Mutating a minibinder against a DUF2508 domain-containing protein

The binder covers a long, mostly helical surface of its target, a DUF2508 domain-containing protein from the Terrabacteria group. Leucine, isoleucine, valine and aromatic side chains form hydrophobic patches along this surface, with polar and charged groups among them. The binder is an 84-residue minibinder of three helices, and its first helix supplies most of the starting contacts.

Target sequence: MKLFKKNQDEFNKELLKEIANTQKELESAYSNFENVVDPDLIDSCIYQVNAIQHRYKFLLKQVKNSAPYSV

Starting binder sequence: SKEEVKNAAKLLAILEIGTKYLAMLDELLPEFQAARGGRQKELKKEIMRTFRAWAKELNDALAAIQKMDEAEARAKLKELIAQQ

The two are predicted to dock like this:
């Protein structure tokens, strides 16, 4: 019936919401990059992309390790 | 529930696809910043293509997961967990 503990489902829902906000930030970065090539903006993009990459790698580990999945 | 399985599958798909494309951008953006002239224009096009490919792959994966029945979603989740 249920594959997940209640806490895991709530955790996944909160992460989905947090990641949706992150995706909006990336869409904004894409729009800025498309329209304006300012060196300071490109620097910001580089740091933002690197930070989000590391966050996603960490979250990927957390989701895979956080709960036993019964299949 | 089916929705709980789909949420986990969507989350893993977003993170897997995102990690792949962010790694590509992490390599391209500093090279773009350092480049000049024709090389810089080529890198801009590649970066734009990378963003568009990311959006397409992500949207396709999420739409596919949303359409799944429970058995399909469980199989997809098992697949995503096994990826290394």
């Amino acid at each position: 019936m249920k594959l997940f503990k209640k806490n895991q489902d709530e955790f996944n829902k909160e992460l989905l919401k947090e990641i949706a906000n992150t995706q909006k930030e990336l869409e904004s970065a894409y729009s800025n990059f498309e329209n304006v090539v300012d060196p300071d903006l490109i620097d910001s993009c580089i740091y933002q992309v690197n930070a989000i990459q590391h966050r996603y790698k960490f979250l990927l580990k957390q989701v895979k390790n956080s709960a036993p999945y019964s299949v | 529930s089916k929705e709980e399985v789909k949420n986990a599958a969507k989350l893993l798909a977003i993170l897997e696809i995102g990690t792949k494309y962010l790694a590509m951008l992490d390599e391209l953006l500093p090279e773009f910043q350092a480049a000049r002239g024709g090389r810089q224009k080529e890198l801009k096009k590649e970066i734009m293509r990378t963003f568009r490919a990311w959006a397409k792959e992500l949207n396709d994966a999420l739409a596919a997961i949303q359409k799944m029945d429970e058995a399909e979603a469980r199989a997809k989740l098992k697949e995503l967990i096994a990826q290394q």

All structures here are computed, so every effect on binding is a prediction and not a measurement. Each step makes one or two mutations in the parent, the best binder so far, and compares the result with it.

Step 1. The starting design receives A35S and W54F. Binder A35 lies in a loop with no lasting target contact, while W54, on helix 2, rests against target L26. The pair is predicted to be highly beneficial and becomes the parent. S35 still makes no steady contact, F54 only grazes target Q23 and L26, and binder L58 now meets target Q23. Removing the bulky tryptophan may let helix 2 settle more comfortably, though neither mutation can be credited alone.

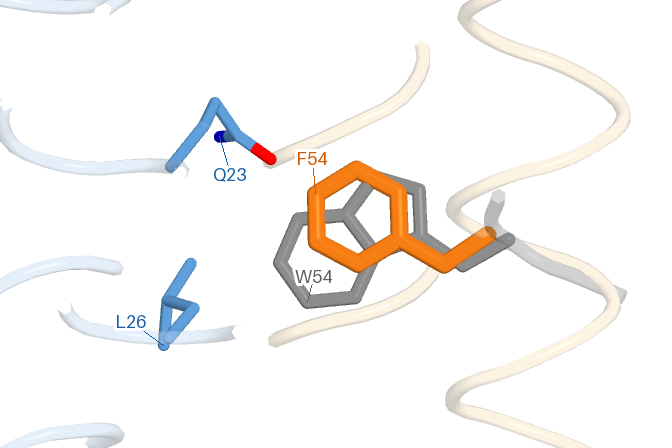
W54F near target Q23 and L26, with the old side chain gray, the new one orange and target residues blue. The close-ups each come from a single predicted structure, whose polar contacts are dashed; the text counts only contacts that most of the models share.

Step 2. F54V is combined with Q84Y. Binder F54 lightly touches target Q23 and L26, and the terminal Q84 brushes target K64. The predicted effect is neutral, so the parent stays. Neither new residue holds a target contact. Binder L58 leaves target Q23, while binder L12 and I81 gain target Y69. These shifts may offset each other, and a ring at position 54 seems dispensable in this setting.

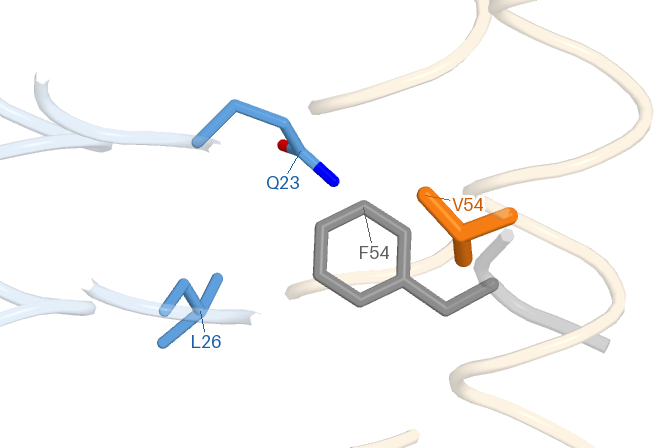
F54V beside target Q23 and L26.

Step 3. D26H replaces a helix 1 aspartate that lies against target N50 and hydrogen-bonds to it. The mutant is expected to be a weaker binder and is dropped. H26 leans on target Q53 instead, with no hydrogen bond. A small, negatively charged side chain probably suits this polar patch better than a ring does.

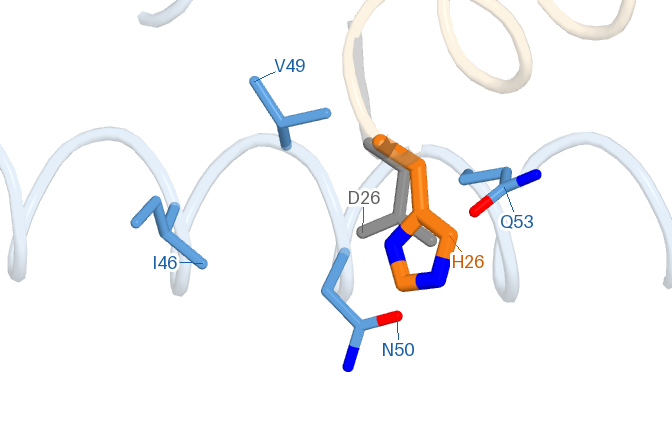
D26H among target I46, V49, N50 and Q53.

Step 4. G18Y and Q33N both fall on helix 1. Binder G18 scarcely reaches target Y56, while Q33 contacts target I42 and I46 and hydrogen-bonds to target D43. Together they are predicted to be neutral, and neither is kept. Y18 lies against target Y56 and L60 and hydrogen-bonds to the backbone of target Q53, whereas the shorter N33 retains only target I46. Among other adjustments, binder A8 and L12 reach target P68, and binder L22 leaves target Y56. Gains and losses plausibly cancel.

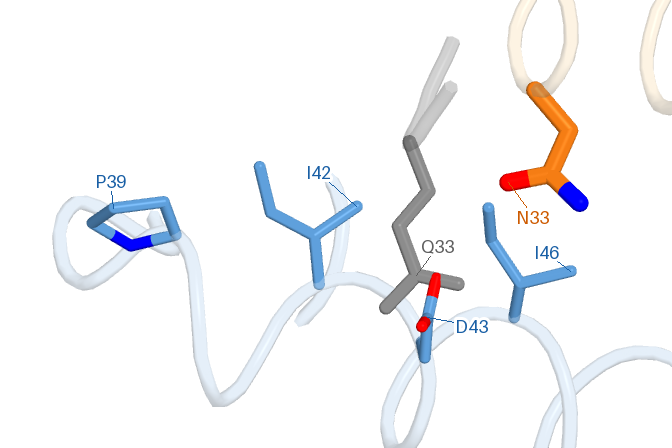
Q33N with target P39, I42, D43 and I46.

Step 5. M48Y alters a helix 2 methionine that spans target Y30, F33 and E34. It is predicted to be deleterious, so the methionine stays. Y48 keeps target Y30 and E34 but misses F33, and binder K44 loses its contact with target E34, including a hydrogen bond to the backbone. A flexible chain likely follows this surface better than a rigid ring.

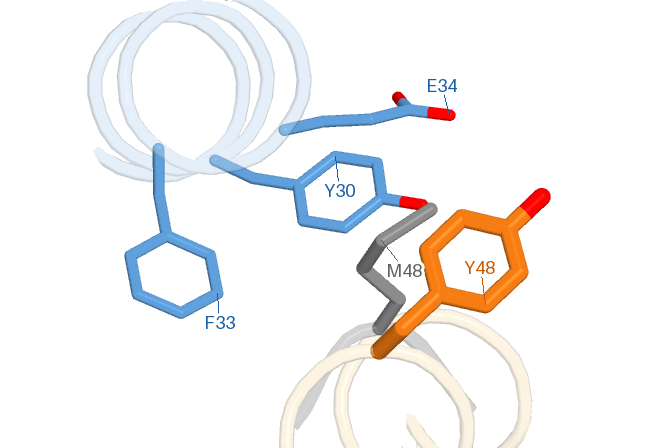
M48Y next to target Y30, F33 and E34.

Step 6. L11I swaps a helix 1 leucine, nestled among target N12, L15, L16 and V63, for its isomer. The result is expected to be a weaker binder and is set aside. I11 touches the same residues, so the local contacts do not explain the loss, although distant binder K44 gives up its hydrogen bond to the target E34 backbone. Isoleucine branches closer to the main chain, which may fit this helical position less well.

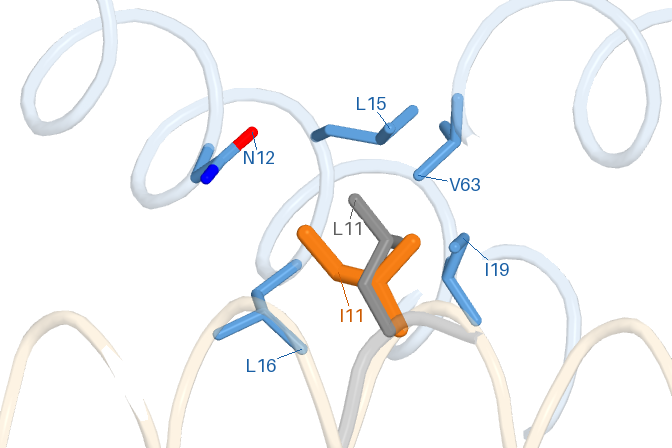
L11I amid target N12, L15, L16, I19 and V63.

Step 7. A8H on helix 1 accompanies R52Y on helix 2. Binder A8 just brushes target N12, while R52 hydrogen-bonds to target Y30 and forms a salt bridge with target E34. Predicted to be deleterious, the pair is discarded. H8 reaches target Y69 and binder D26 meets target Q53, but Y52 has no stable partner on the target. Losing the arginine's polar interactions is a plausible cause, though the histidine could also contribute.

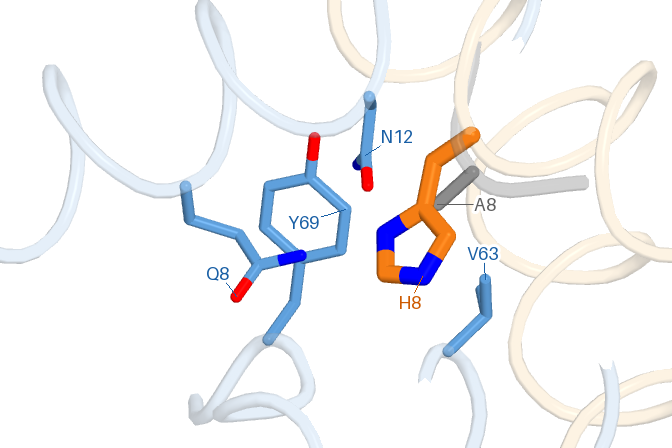
A8H near target Q8, N12, V63 and Y69.

Step 8. L22W enlarges a helix 1 residue that touches target L26, I52, Q53 and Y56, and F51V shrinks a helix 2 residue resting on target Y30. The variant is expected to bind about as well as the parent, which is retained. W22 trades target I52 for K57, and V51 still reaches target Y30. Binder L12 and I81 gain target Y69, and binder K44 hydrogen-bonds to the target V36 backbone, while binder Q33 loses its bond to target D43. Both sites appear to accept another hydrophobic size, at least in combination.

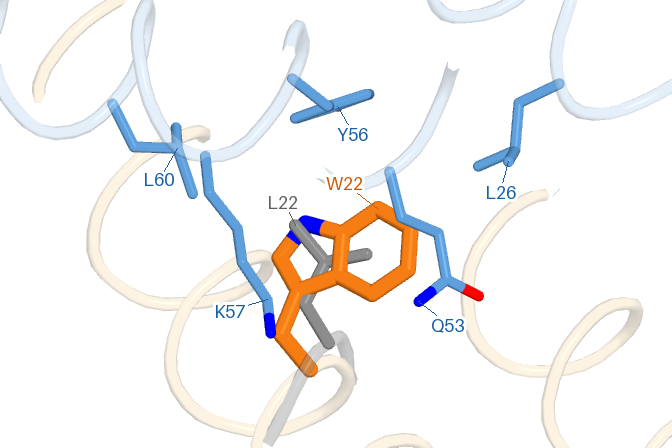
L22W with target L26, Q53, Y56, K57 and L60, the old binder overlaid on the new pose.

Step 9. F32W changes a helix 1 phenylalanine that sits against target F33 and I42. This mutation is predicted to be deleterious and is not carried forward. W32 keeps both partners, and binder A23 gains target Q53, so the contacts offer no clear explanation. The larger ring may fit the patch less comfortably.

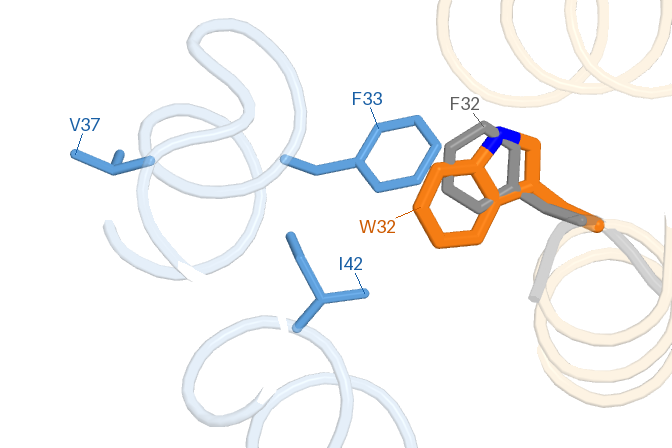
F32W beside target F33, V37 and I42.

Step 10. Helix 1 takes L11F and T19N. Binder L11 contacts target N12, L15, L16 and V63, and binder T19 rests on target K57. The combination is predicted to be neutral, leaving the parent in place. F11 preserves the leucine's contacts, while N19 only skims target L60. Alongside step 6, this suggests that position 11 tolerates extra bulk better than branching near the backbone, though T19N could mask an effect.

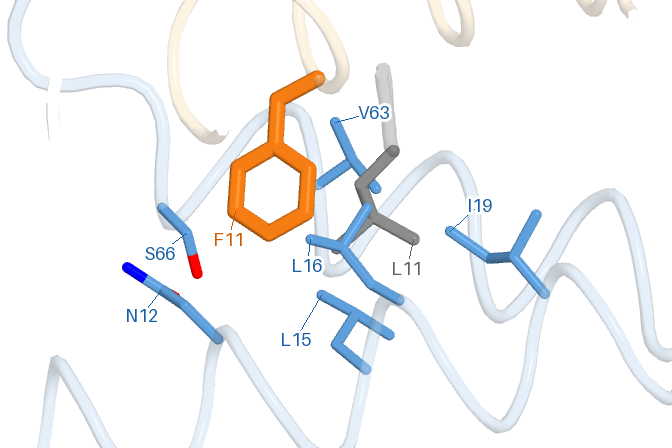
L11F among target N12, L15, L16, I19, V63 and S66.

Step 11. E31R reverses the charge of a helix 1 residue that has no persistent target contact. The mutant is expected to be a stronger binder and becomes the parent, now carrying E31R, A35S and W54F. R31 does not engage the target either, but farther along the helix, binder L11 and L12 gain target P68, and L12 also meets target Y69. The effect is presumably indirect, perhaps through the binder's charge balance or the seating of its helix.

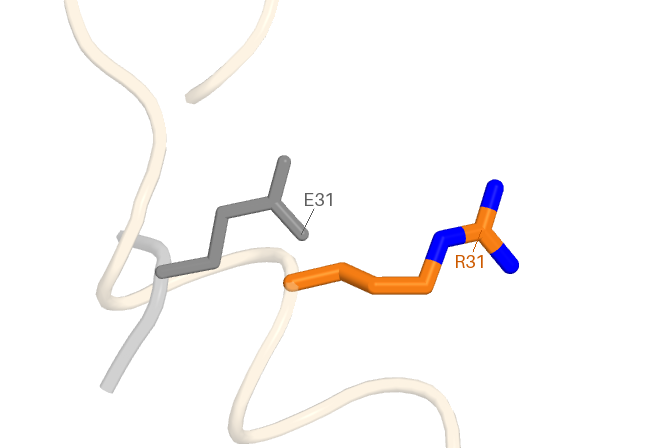
E31R, with no target residue near enough to be drawn.

Step 12. D26Y is paired with F54T. In the new parent, binder D26 hydrogen-bonds to target Q53 and forms a salt bridge with target K57, while binder F54 lies on target Y56. This design is expected to be a far weaker binder and is rejected. Y26 rests on target N50 without those polar bonds, and T54 holds no target contact. The binder shifts: its L11 and L12 leave the target's P68 and Y69 loop, its L12 meets target V63, and its L15 meets target I19 and Y56. As in step 3, replacing the aspartate with a ring probably hurts, but F54T may share the blame.

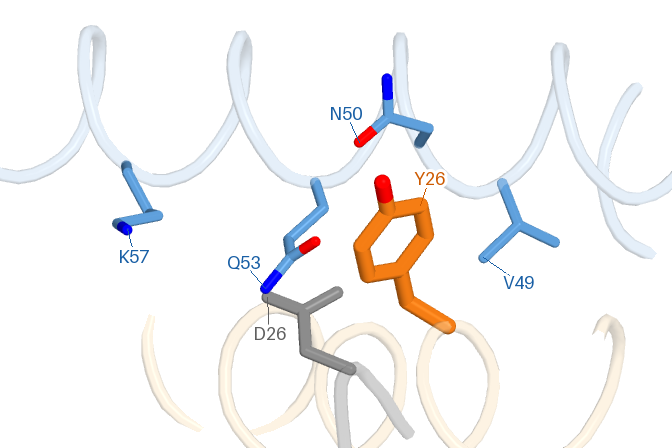
D26Y near target V49, N50, Q53 and K57.

Step 13. E4N removes a negative charge early in helix 1, where the glutamate touches the likewise negative target D9. The change is predicted to be neutral and is not adopted. N4 stays against target D9 and hydrogen-bonds to it. The pairing looks more favorable chemically, but water may screen such interactions at the edge of an interface.

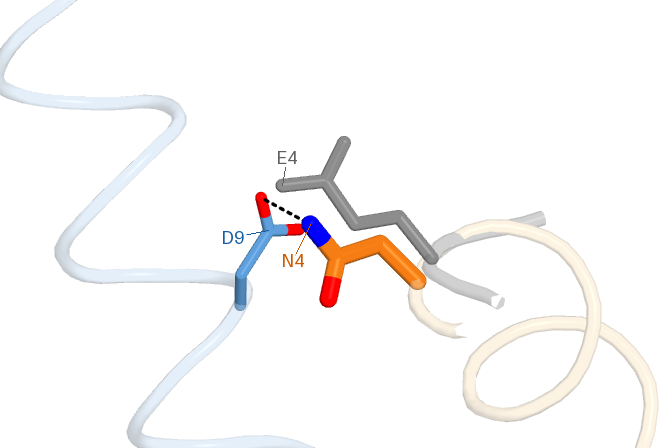
E4N next to target D9.

Step 14. Q33Y replaces the helix 1 glutamine that hydrogen-bonds to target D43 and touches target I46. Its predicted effect is deleterious, so the glutamine remains. Y33 spreads over target P39, I42 and I46 without the hydrogen bond, and the binder moves, with its L11, L12 and L15 changing partners as in step 12. Because steps 4 and 8 lose the same bond at no predicted net cost, the ring's bulk and the displacement are likelier causes.

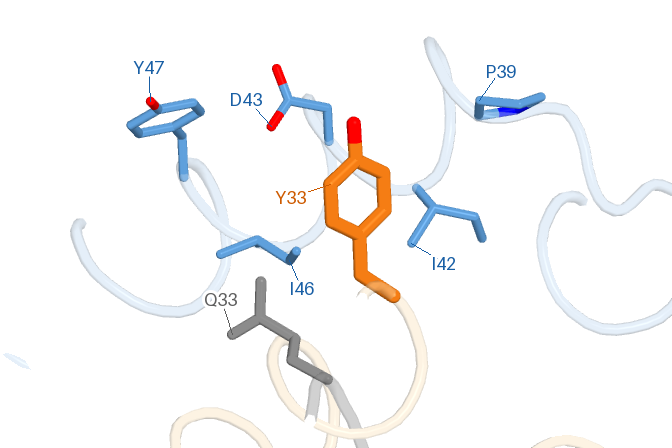
Q33Y with target P39, I42, D43, I46 and Y47.

Step 15. L25F puts a ring on helix 1 where leucine meets target Y30. Binding is expected to stay about the same, and the parent is unchanged. F25 keeps target Y30 and adds target Q53, while neighboring binder D26 loses its hydrogen bond to that glutamine. One interaction may simply substitute for the other.

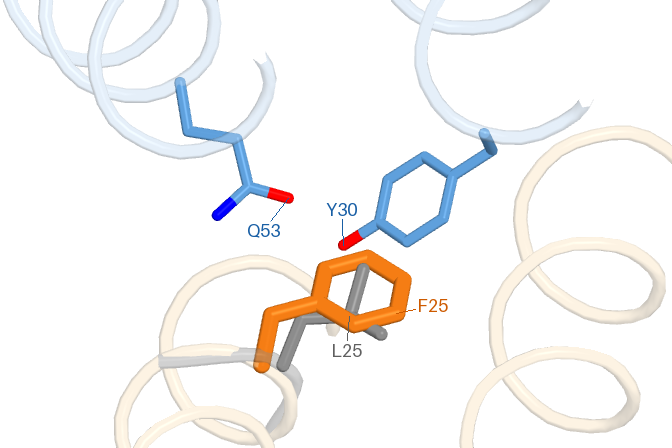
L25F beside target Y30 and Q53.

Step 16. L15Y mutates a helix 1 leucine lying against target L60, V63 and K64. It is predicted to be neutral and is left behind. Y15 holds target L60 and K64 but no longer reaches V63. The ring probably supplies enough nonpolar surface to stand in for leucine.

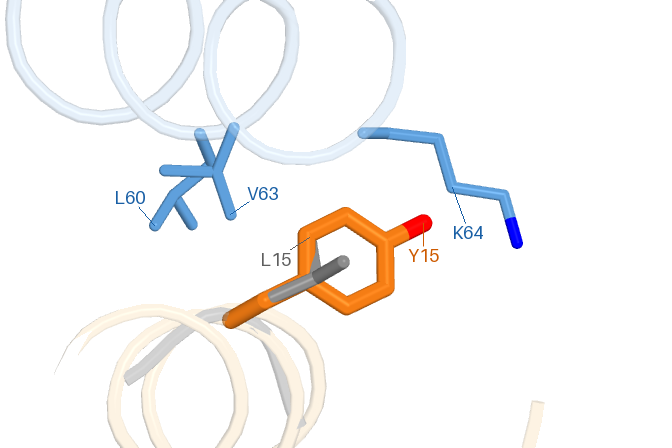
L15Y near target L60, V63 and K64.

Step 17. L12M exchanges the helix 1 leucine that touches P68 and Y69 in the target's loop. The mutant is expected to be neither a stronger nor a weaker binder, so the parent stands. M12 retains only target P68, suggesting that this position's contact with target Y69 is not essential.

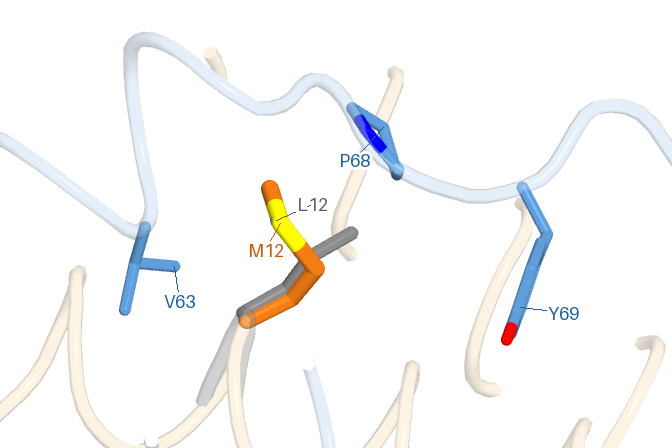
L12M with target V63, P68 and Y69.

The best design overall is the parent from step 11, with E31R, A35S and W54F. It is expected to be a far stronger binder than the starting design, and its interface is modeled with confidence.

Final binder sequence: SKEEVKNAAKLLAILEIGTKYLAMLDELLPRFQASRGGRQKELKKEIMRTFRAFAKELNDALAAIQKMDEAEARAKLKELIAQQ

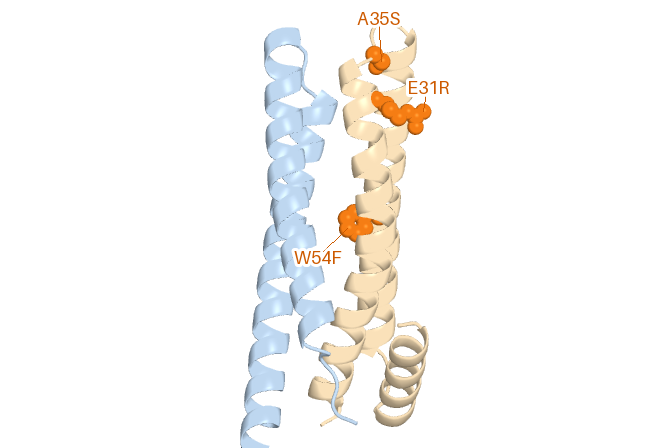
The final complex, with the target pale blue, the binder pale orange and the side chains changed by E31R, A35S and W54F as orange spheres.

For this target, the predictions favor a long hydrophobic face supported by polar pairs. On helix 1, binder L11, L12 and L15 cover the region around target L16, V63 and P68, binder L22 lies on target Y56, and binder F32 meets target F33 and I42. On helix 2, binder I47, M48 and F51 gather around target Y30. The preferred side chains are leucine or possibly phenylalanine at binder position 11, phenylalanine at 32, flexible methionine at 48 and a modest amide at 33. Aspartate at 26 facing target K57 is also favored, as is, less certainly, arginine at 52 facing target E34.

The predictions further favor arginine at binder position 31, despite its lack of direct contact, and serine at 35 together with phenylalanine at 54. Binder positions 12, 15, 22, 25 and 51 appear to accept other largely nonpolar side chains without gain. The changes to avoid are isoleucine at 11, tryptophan at 32, and rings at 26, 33 or 48, along with histidine at 8 combined with tyrosine at 52.